Biochemist: The target is gamma-glutamylcyclotransferase from Martelella.

Target sequence: MKTFIYFSYGSNMLTERLEARCPSAIVIGAARLAGYGLRFTKLSDRDMSAKATIAPAVEERVFGVLYEIDLAELADLDRAEGAPKGYRRVELDGFERLSDRARQPAITYVEQPDHHDPKLRPYDWYLALVLAGARQNDLPADYIDGIAAQAFAVDPDPERKTRNEALVLLEKAGFTADGDFR

Starting binder: MIELRNLEDLEEALAEFERDFPTDAPHTKEVFQSYLADIKSEEDVERVLGKAQRFLDVYYKDPDGGGYYDDQ

Computed backbone of the complex, before any changes:
Amino acid sequence: MKTFIYFSYGSNMLTERLEARCPSAIVIGAARLAGYGLRFTKLSDRDMSAKATIAPAVEERVFGVLYEIDLAELADLDRAEGAPKGYRRVELDGFERLSDRARQPAITYVEQPDHHDPKLRPYDWYLALVLAGARQNDLPADYIDGIAAQAFAVDPDPERKTRNEALVLLEKAGFTADGDFR
Amino acid sequence: MIELRNLEDLEEALAEFERDFPTDAPHTKEVFQSYLADIKSEEDVERVLGKAQRFLDVYYKDPDGGGYYDDQ
Repeated sequence: MKTFIYFSYGSNMLTERLEARCPSAIVIGAARLAGYGLRFTKLSDRDMSAKATIAPAVEERVFGVLYEIDLAELADLDRAEGAPKGYRRVELDGFERLSDRARQPAITYVEQPDHHDPKLRPYDWYLALVLAGARQNDLPADYIDGIAAQAFAVDPDPERKTRNEALVLLEKAGFTADGDFR
Repeated sequence: MIELRNLEDLEEALAEFERDFPTDAPHTKEVFQSYLADIKSEEDVERVLGKAQRFLDVYYKDPDGGGYYDDQ
């Protein structure tokens, strides 16, 4: 069976969320990408909020989760991420696994230029998913603190399906679903 | 689907959006008012109209679409 390796730095770090889209996903472990920074600047055409991306940043690094996924699910992952419209899939070879410091090539997603918007904020529930995944995978405490300090918007729509799906996943994974991040 | 050719079309489309989806509309209108305040050129107008067109096309097709994350 052929597989691909995927690096998640956003809400897909929460394994329950990624498995809902890619049932074959298996966690390899946490990894680090030097020379990039985590940003919440990717415009969502769905809800006009910011989602996560990564961008070159010489003195920064991104932590995330490596997954092994059945190659048959690559098209499903692209579709779920809205690639190539809002994100583009890239292959990078600079990931370093935290467990053994080995280099691991993987695909990831970066925002398209026309979906870059630094004025937007992530919704509370989206930031909660990112924090939950970071905590679930034991990312460094100072990195998690940086994510927890991210300015966010409270989602005004109690019936938004994507919000409610996020709350279900957070509860299933044992995390608080109220969007109050500390 | 409304085709947005100018800022007047955008204003009308946002008013219709507010009538159709009143709980989400205040956030969306605030975002687009911020974009409008930053317009300095015709290129900026085209960018704002493009953002609005994409949003409205996506939202009306599936207002709360599950399983389509468009987010990392």

Structural biologist: Every structure here, and every gain, loss or tie in binding, is computed rather than measured.

Biochemist: Is binding preserved when the binder's serine 34 goes to proline and aspartate 71 to arginine?

Structural biologist: No, it's predicted to fall sharply, with no reliable pose. Originally, Ser34 hydrogen-bonds to the target's Lys119, and Asp71 salt-bridges its Arg17. Proline could disrupt the binder's second helix, and arginine could repel Arg17; either might be responsible.

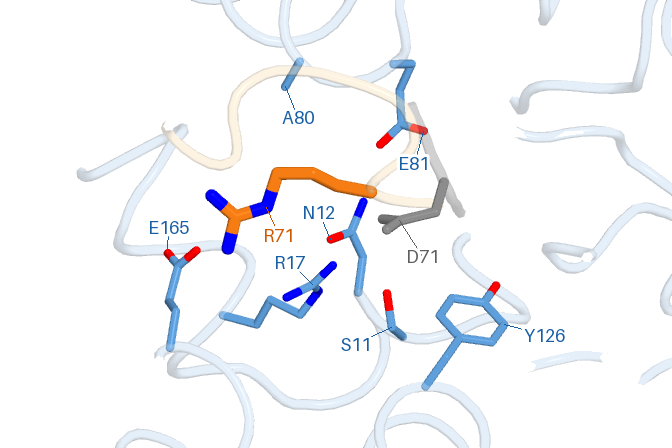
Aspartate 71 to arginine near the target's Arg17 and Glu81, with the old side chain gray, the new orange and target residues blue. Throughout, dashed lines are the polar contacts of just the one model drawn; a bond that most other predictions lack is treated as absent in the text.

Biochemist: What happens with phenylalanine 55 to asparagine?

Structural biologist: Binding likely goes down. From the third helix, Phe55 lies against the target's Arg46, Asp47 and Met48. Asparagine keeps only Met48 and adds a hydrogen bond to the target's Asp45 backbone, apparently poor compensation for a broad ring.

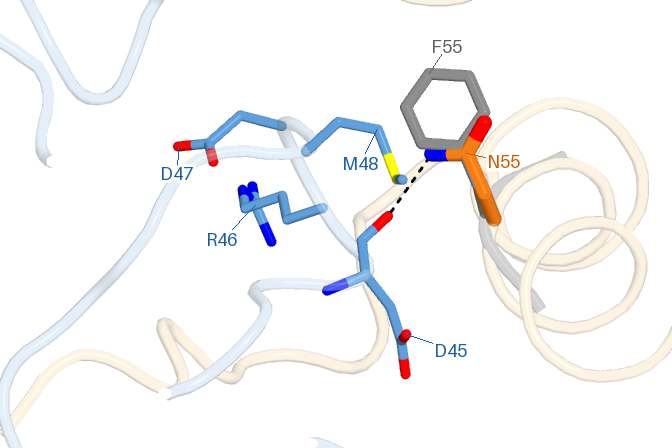
Phenylalanine 55 to asparagine, with target residues Asp45 through Met48.

Biochemist: Does aspartate 71 to threonine improve the fit?

Structural biologist: No, predicted binding is unchanged. This tail position loses its salt bridge to the target's Arg17, but sheds a charge close to its Glu81 and hydrogen-bonds to Glu81 and Arg21. Those effects may cancel. We stay with the starting design.

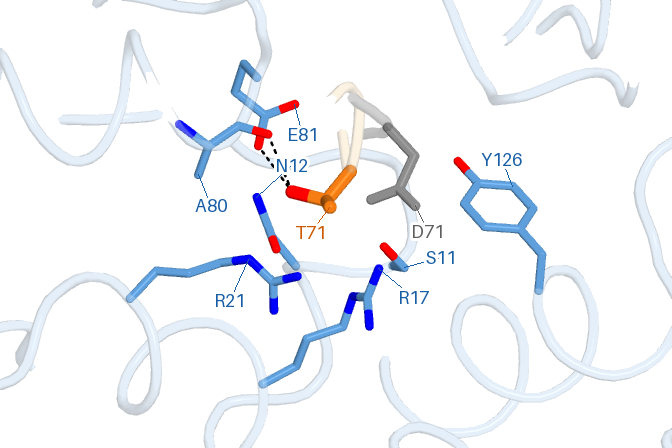
Aspartate 71 to threonine, with the target's Arg17, Arg21 and Glu81.

Biochemist: Is binding preserved with the binder's valine 48 to isoleucine?

Structural biologist: Preserved and improved, by prediction, so this becomes the working design. Neither side chain on the third helix steadily touches the target, though the binder's Ser34 gains a backbone hydrogen bond to the target's Lys119. Better packing within the binder is a possible cause.

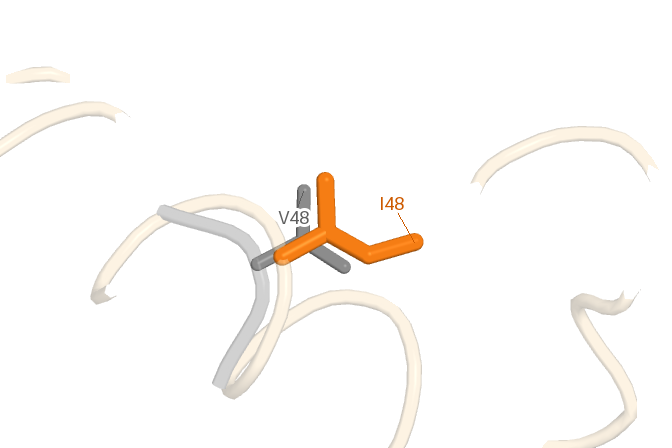
Valine 48 to isoleucine, with no target residue near enough to draw.

Biochemist: What happens with threonine 23 to arginine plus histidine 27 to arginine?

Structural biologist: Binding likely goes up, and we keep both. Loop residue 23 trades contact with the target's Asp157 for contact with Pro158 and a salt bridge to Glu159. On the second helix, Arg27 retains histidine's hydrogen bonds to the target's Tyr123 and Met48 backbone, and also reaches its Asp47 backbone. This mutant alone can't divide the credit.

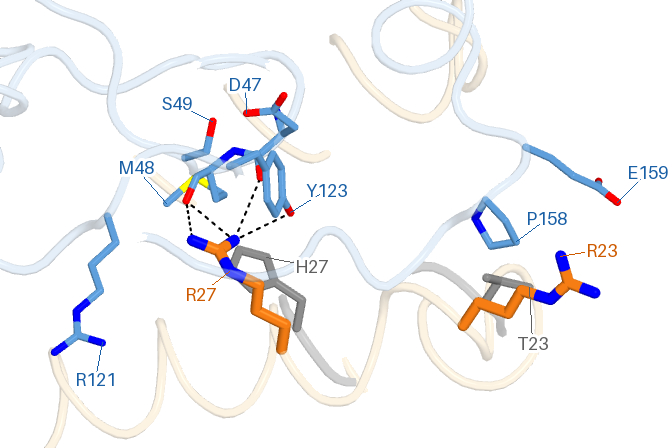
Threonine 23 and histidine 27 to arginine, with the target's Asp47, Met48, Tyr123 and Glu159.

Biochemist: Does arginine 54 to histidine with phenylalanine 55 to valine improve complementarity?

Structural biologist: No, modelled binding worsens greatly. His54 still hydrogen-bonds to the target's Asp45, but lacks arginine's salt bridge there and its bond to the Asp114 backbone. Val55 touches the target's Asp45 and Met48, abandoning Arg46 and Asp47. The binder's Arg27 loses contacts too, so shortening both neighbors seems to unsettle the wider interface.

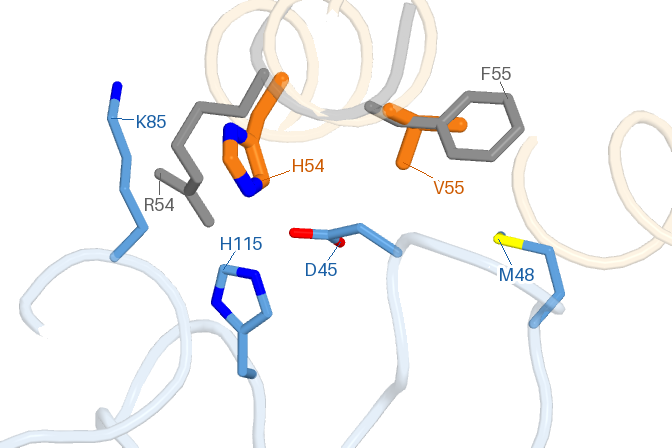
Arginine 54 to histidine and phenylalanine 55 to valine, with the old binder overlaid on the new pose near the target's Asp45 and Met48.

Biochemist: Is binding preserved with aspartate 24 to serine?

Structural biologist: No, it's predicted to be reduced. A salt bridge to the target's Arg160 gives way to a hydrogen bond with Asp157, and the binder's Arg27 loses its hydrogen bonds to the target. Asp24 may hold this end of the second helix in place.

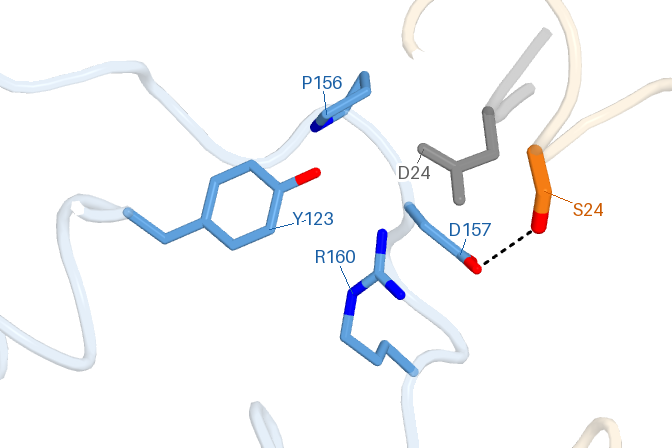
Aspartate 24 to serine, with the target's Asp157 and Arg160.

Biochemist: What happens with valine 31 to methionine?

Structural biologist: Binding likely drops steeply, and no dependable pose emerges. Val31, on the second helix, rests against the target's Leu120. Methionine is also hydrophobic, but perhaps too long for that space.

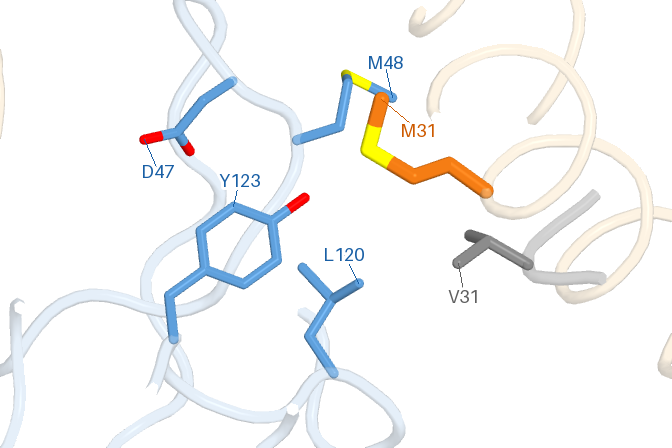
Valine 31 to methionine, with the target's Met48, Leu120 and Tyr123.

Biochemist: Does threonine 28 to isoleucine improve the fit?

Structural biologist: Yes, predicted binding improves, and it joins the working design. Threonine has no lasting target contact, whereas isoleucine meets the target's Met48. It plausibly extends the nonpolar cover that the binder's Phe32, Tyr35 and Phe55 give that methionine.

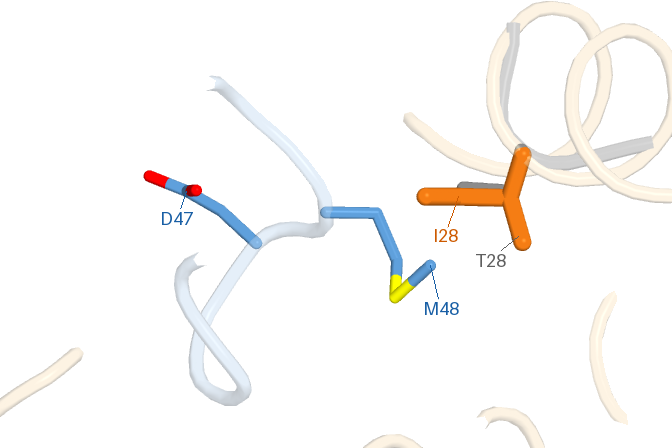
Threonine 28 to isoleucine, with the target's Asp47 and Met48.

Biochemist: Is binding preserved with isoleucine 2 to lysine and tyrosine 59 to lysine?

Structural biologist: Preserved and improved in the prediction, so both carry forward. Position 2 makes no steady target contact either way. Tyr59, on the third helix, only grazes the target's Arg46 and Arg160, and lysine puts a like charge near Arg160. The contacts don't explain this gain.

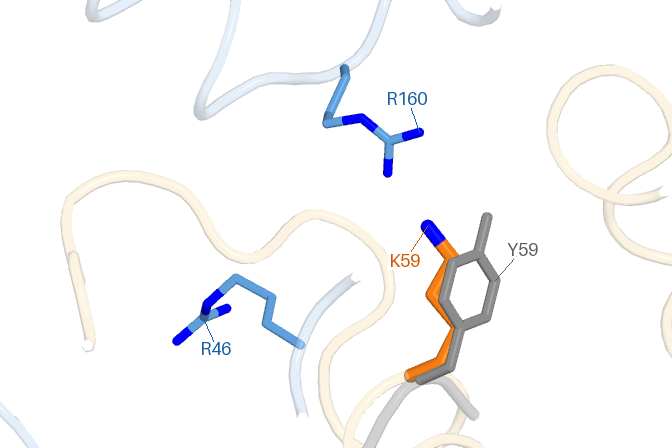
Tyrosine 59 to lysine, with the target's Arg46 and Arg160.

Biochemist: What happens with tyrosine 69 to glutamate?

Structural biologist: Binding likely stays put, so we keep tyrosine. Its ring lies against the target's Arg17 and Arg21. Glutamate instead sits near the target's like-charged Asp45 and makes a backbone hydrogen bond with Ala80. The tail seems able to rearrange cheaply.

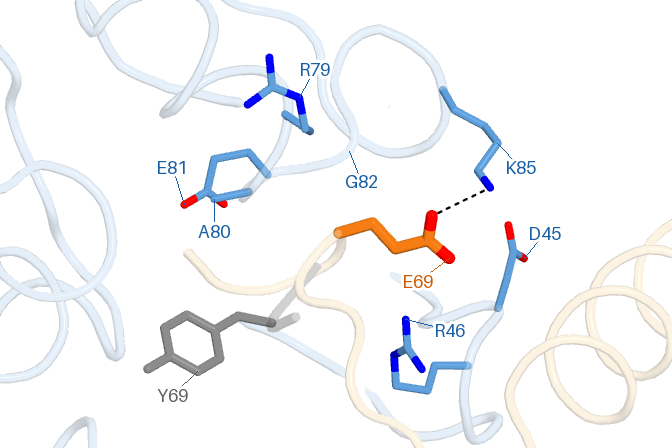
Tyrosine 69 to glutamate, with the old binder overlaid on the new pose near the target's Asp45 and Ala80.

Biochemist: Does changing arginine 23 back to threonine improve the fit?

Structural biologist: No, computed binding is unchanged, and arginine stays. Salt bridges to the target's Asp157 and Glu159 disappear, leaving threonine against Pro156 and Asp157. That suggests the binder's Arg27 supplies most of the earlier paired gain.

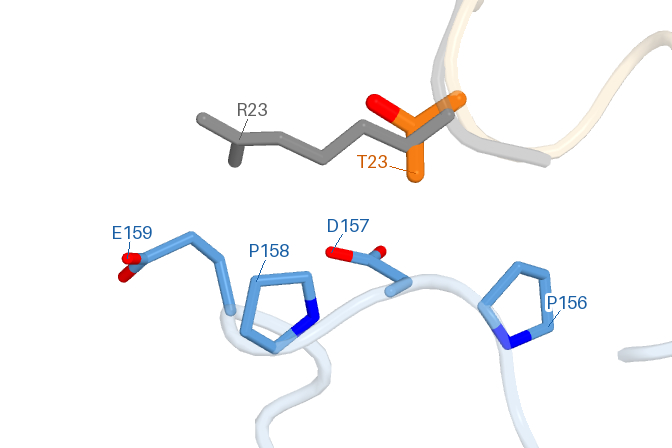
Arginine 23 to threonine, with target residues Pro156 through Glu159.

Biochemist: Is binding preserved with glutamine 72 to tryptophan?

Structural biologist: Yes, essentially preserved in the model, though we don't adopt it. The terminal glutamine hydrogen-bonds to the target's Tyr6, Ser11, Asn12, Glu81 and Tyr87, while tryptophan merely leans on Arg17. The contacts don't explain why that loss costs so little.

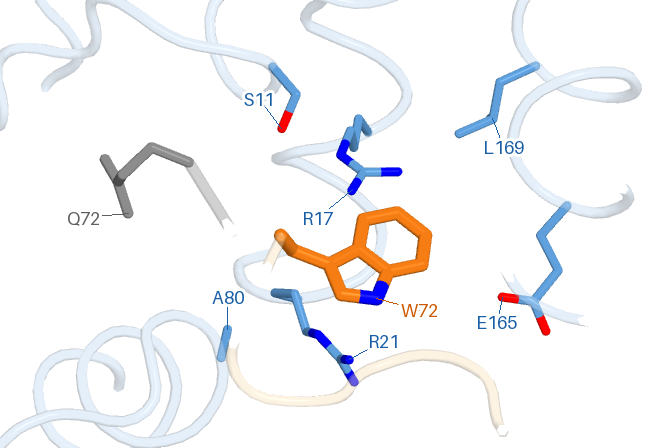
Glutamine 72 to tryptophan, with the old binder overlaid on the new pose near the target's Ser11, Arg17 and Arg21.

Biochemist: What happens with tyrosine 35 to lysine plus arginine 54 to glutamine?

Structural biologist: Binding likely falls a long way, with no trustworthy pose. Tyr35, on the second helix, touches the target's Met48 and Lys119 and hydrogen-bonds to Asp117; Arg54 salt-bridges its Asp45. Losing the ring, the charge pair or both could be the cause.

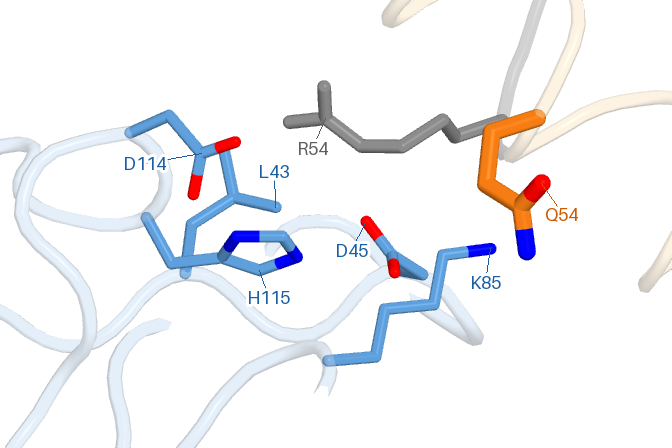
Arginine 54 to glutamine, with the target's Asp45, Asp114 and His115.

Biochemist: Does aspartate 70 to lysine improve complementarity?

Structural biologist: No, predicted binding is unchanged, so aspartate remains. Hydrogen bonds to the target's Lys42, Ser44 and Ala80 are exchanged for a salt bridge with Glu165. Even with a reversed charge, the tail appears to find another partner.

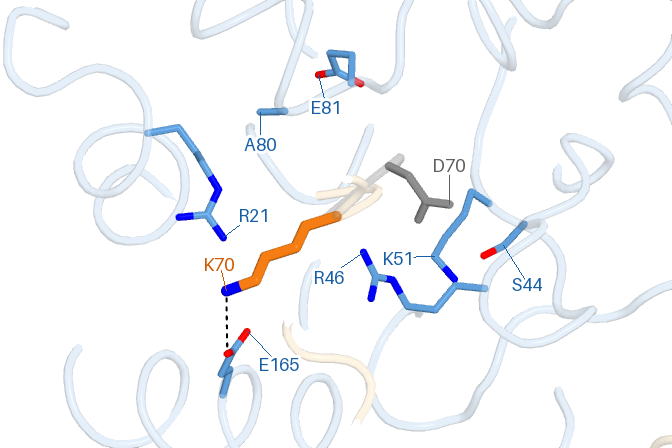
Aspartate 70 to lysine, with the target's Ser44, Ala80 and Glu165.

Biochemist: Is binding preserved with aspartate 38 to glutamate and phenylalanine 55 to leucine?

Structural biologist: No, it's predicted to be greatly reduced. Glu38, on the second helix, keeps aspartate's salt bridge to the target's Lys119. Leu55 touches the target's Met48 and Leu120 but leaves Arg46 and Asp47. I suspect the missing ring, as with asparagine, though the pair isn't separated.

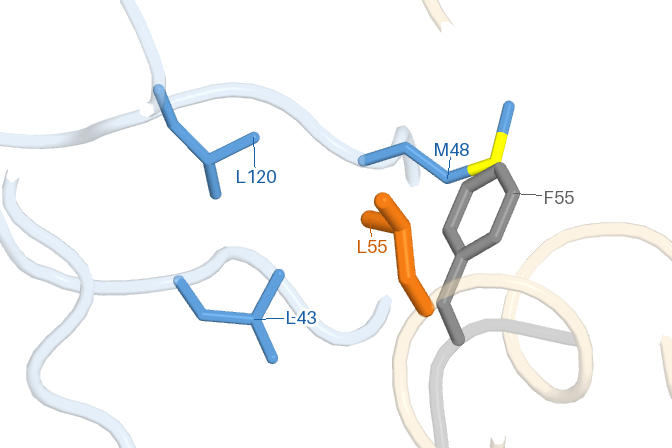
Phenylalanine 55 to leucine, with the old binder overlaid on the new pose near the target's Leu43, Met48 and Leu120.

Biochemist: Which design comes out best overall?

Structural biologist: The one carrying Lys2, Arg23, Arg27, Ile28, Ile48 and Lys59. It is predicted to bind far better than the start, with a confidently modelled interface.

Final binder: MKELRNLEDLEEALAEFERDFPRDAPRIKEVFQSYLADIKSEEDVERILGKAQRFLDVKYKDPDGGGYYDDQ

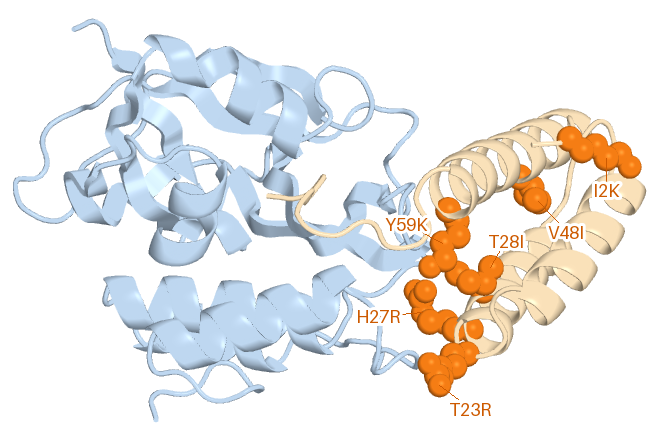
The final complex, with the target pale blue, the binder pale orange and side chains that differ from the start as orange spheres.

Biochemist: So what does this target want from a binder?

Structural biologist: The predictions favor two helices that cover its Met48 and Leu120 with well-fitted side chains: isoleucine at binder position 28, compact valine at 31 and phenylalanine at 55. They also favor Asp24 facing the target's Arg160, and probably Arg27 reaching its Asp47 and Met48 backbone. The binder's Tyr35 and Arg54 look worth keeping, though they change only in paired mutants.

Avoid a longer side chain at 31, a smaller one at 55, losing the charge at 24 and, tentatively, proline in the second helix. Binder position 23 and tail positions 69 to 72 each tolerate a single substitution despite their contacts, so the helices appear to carry this interface.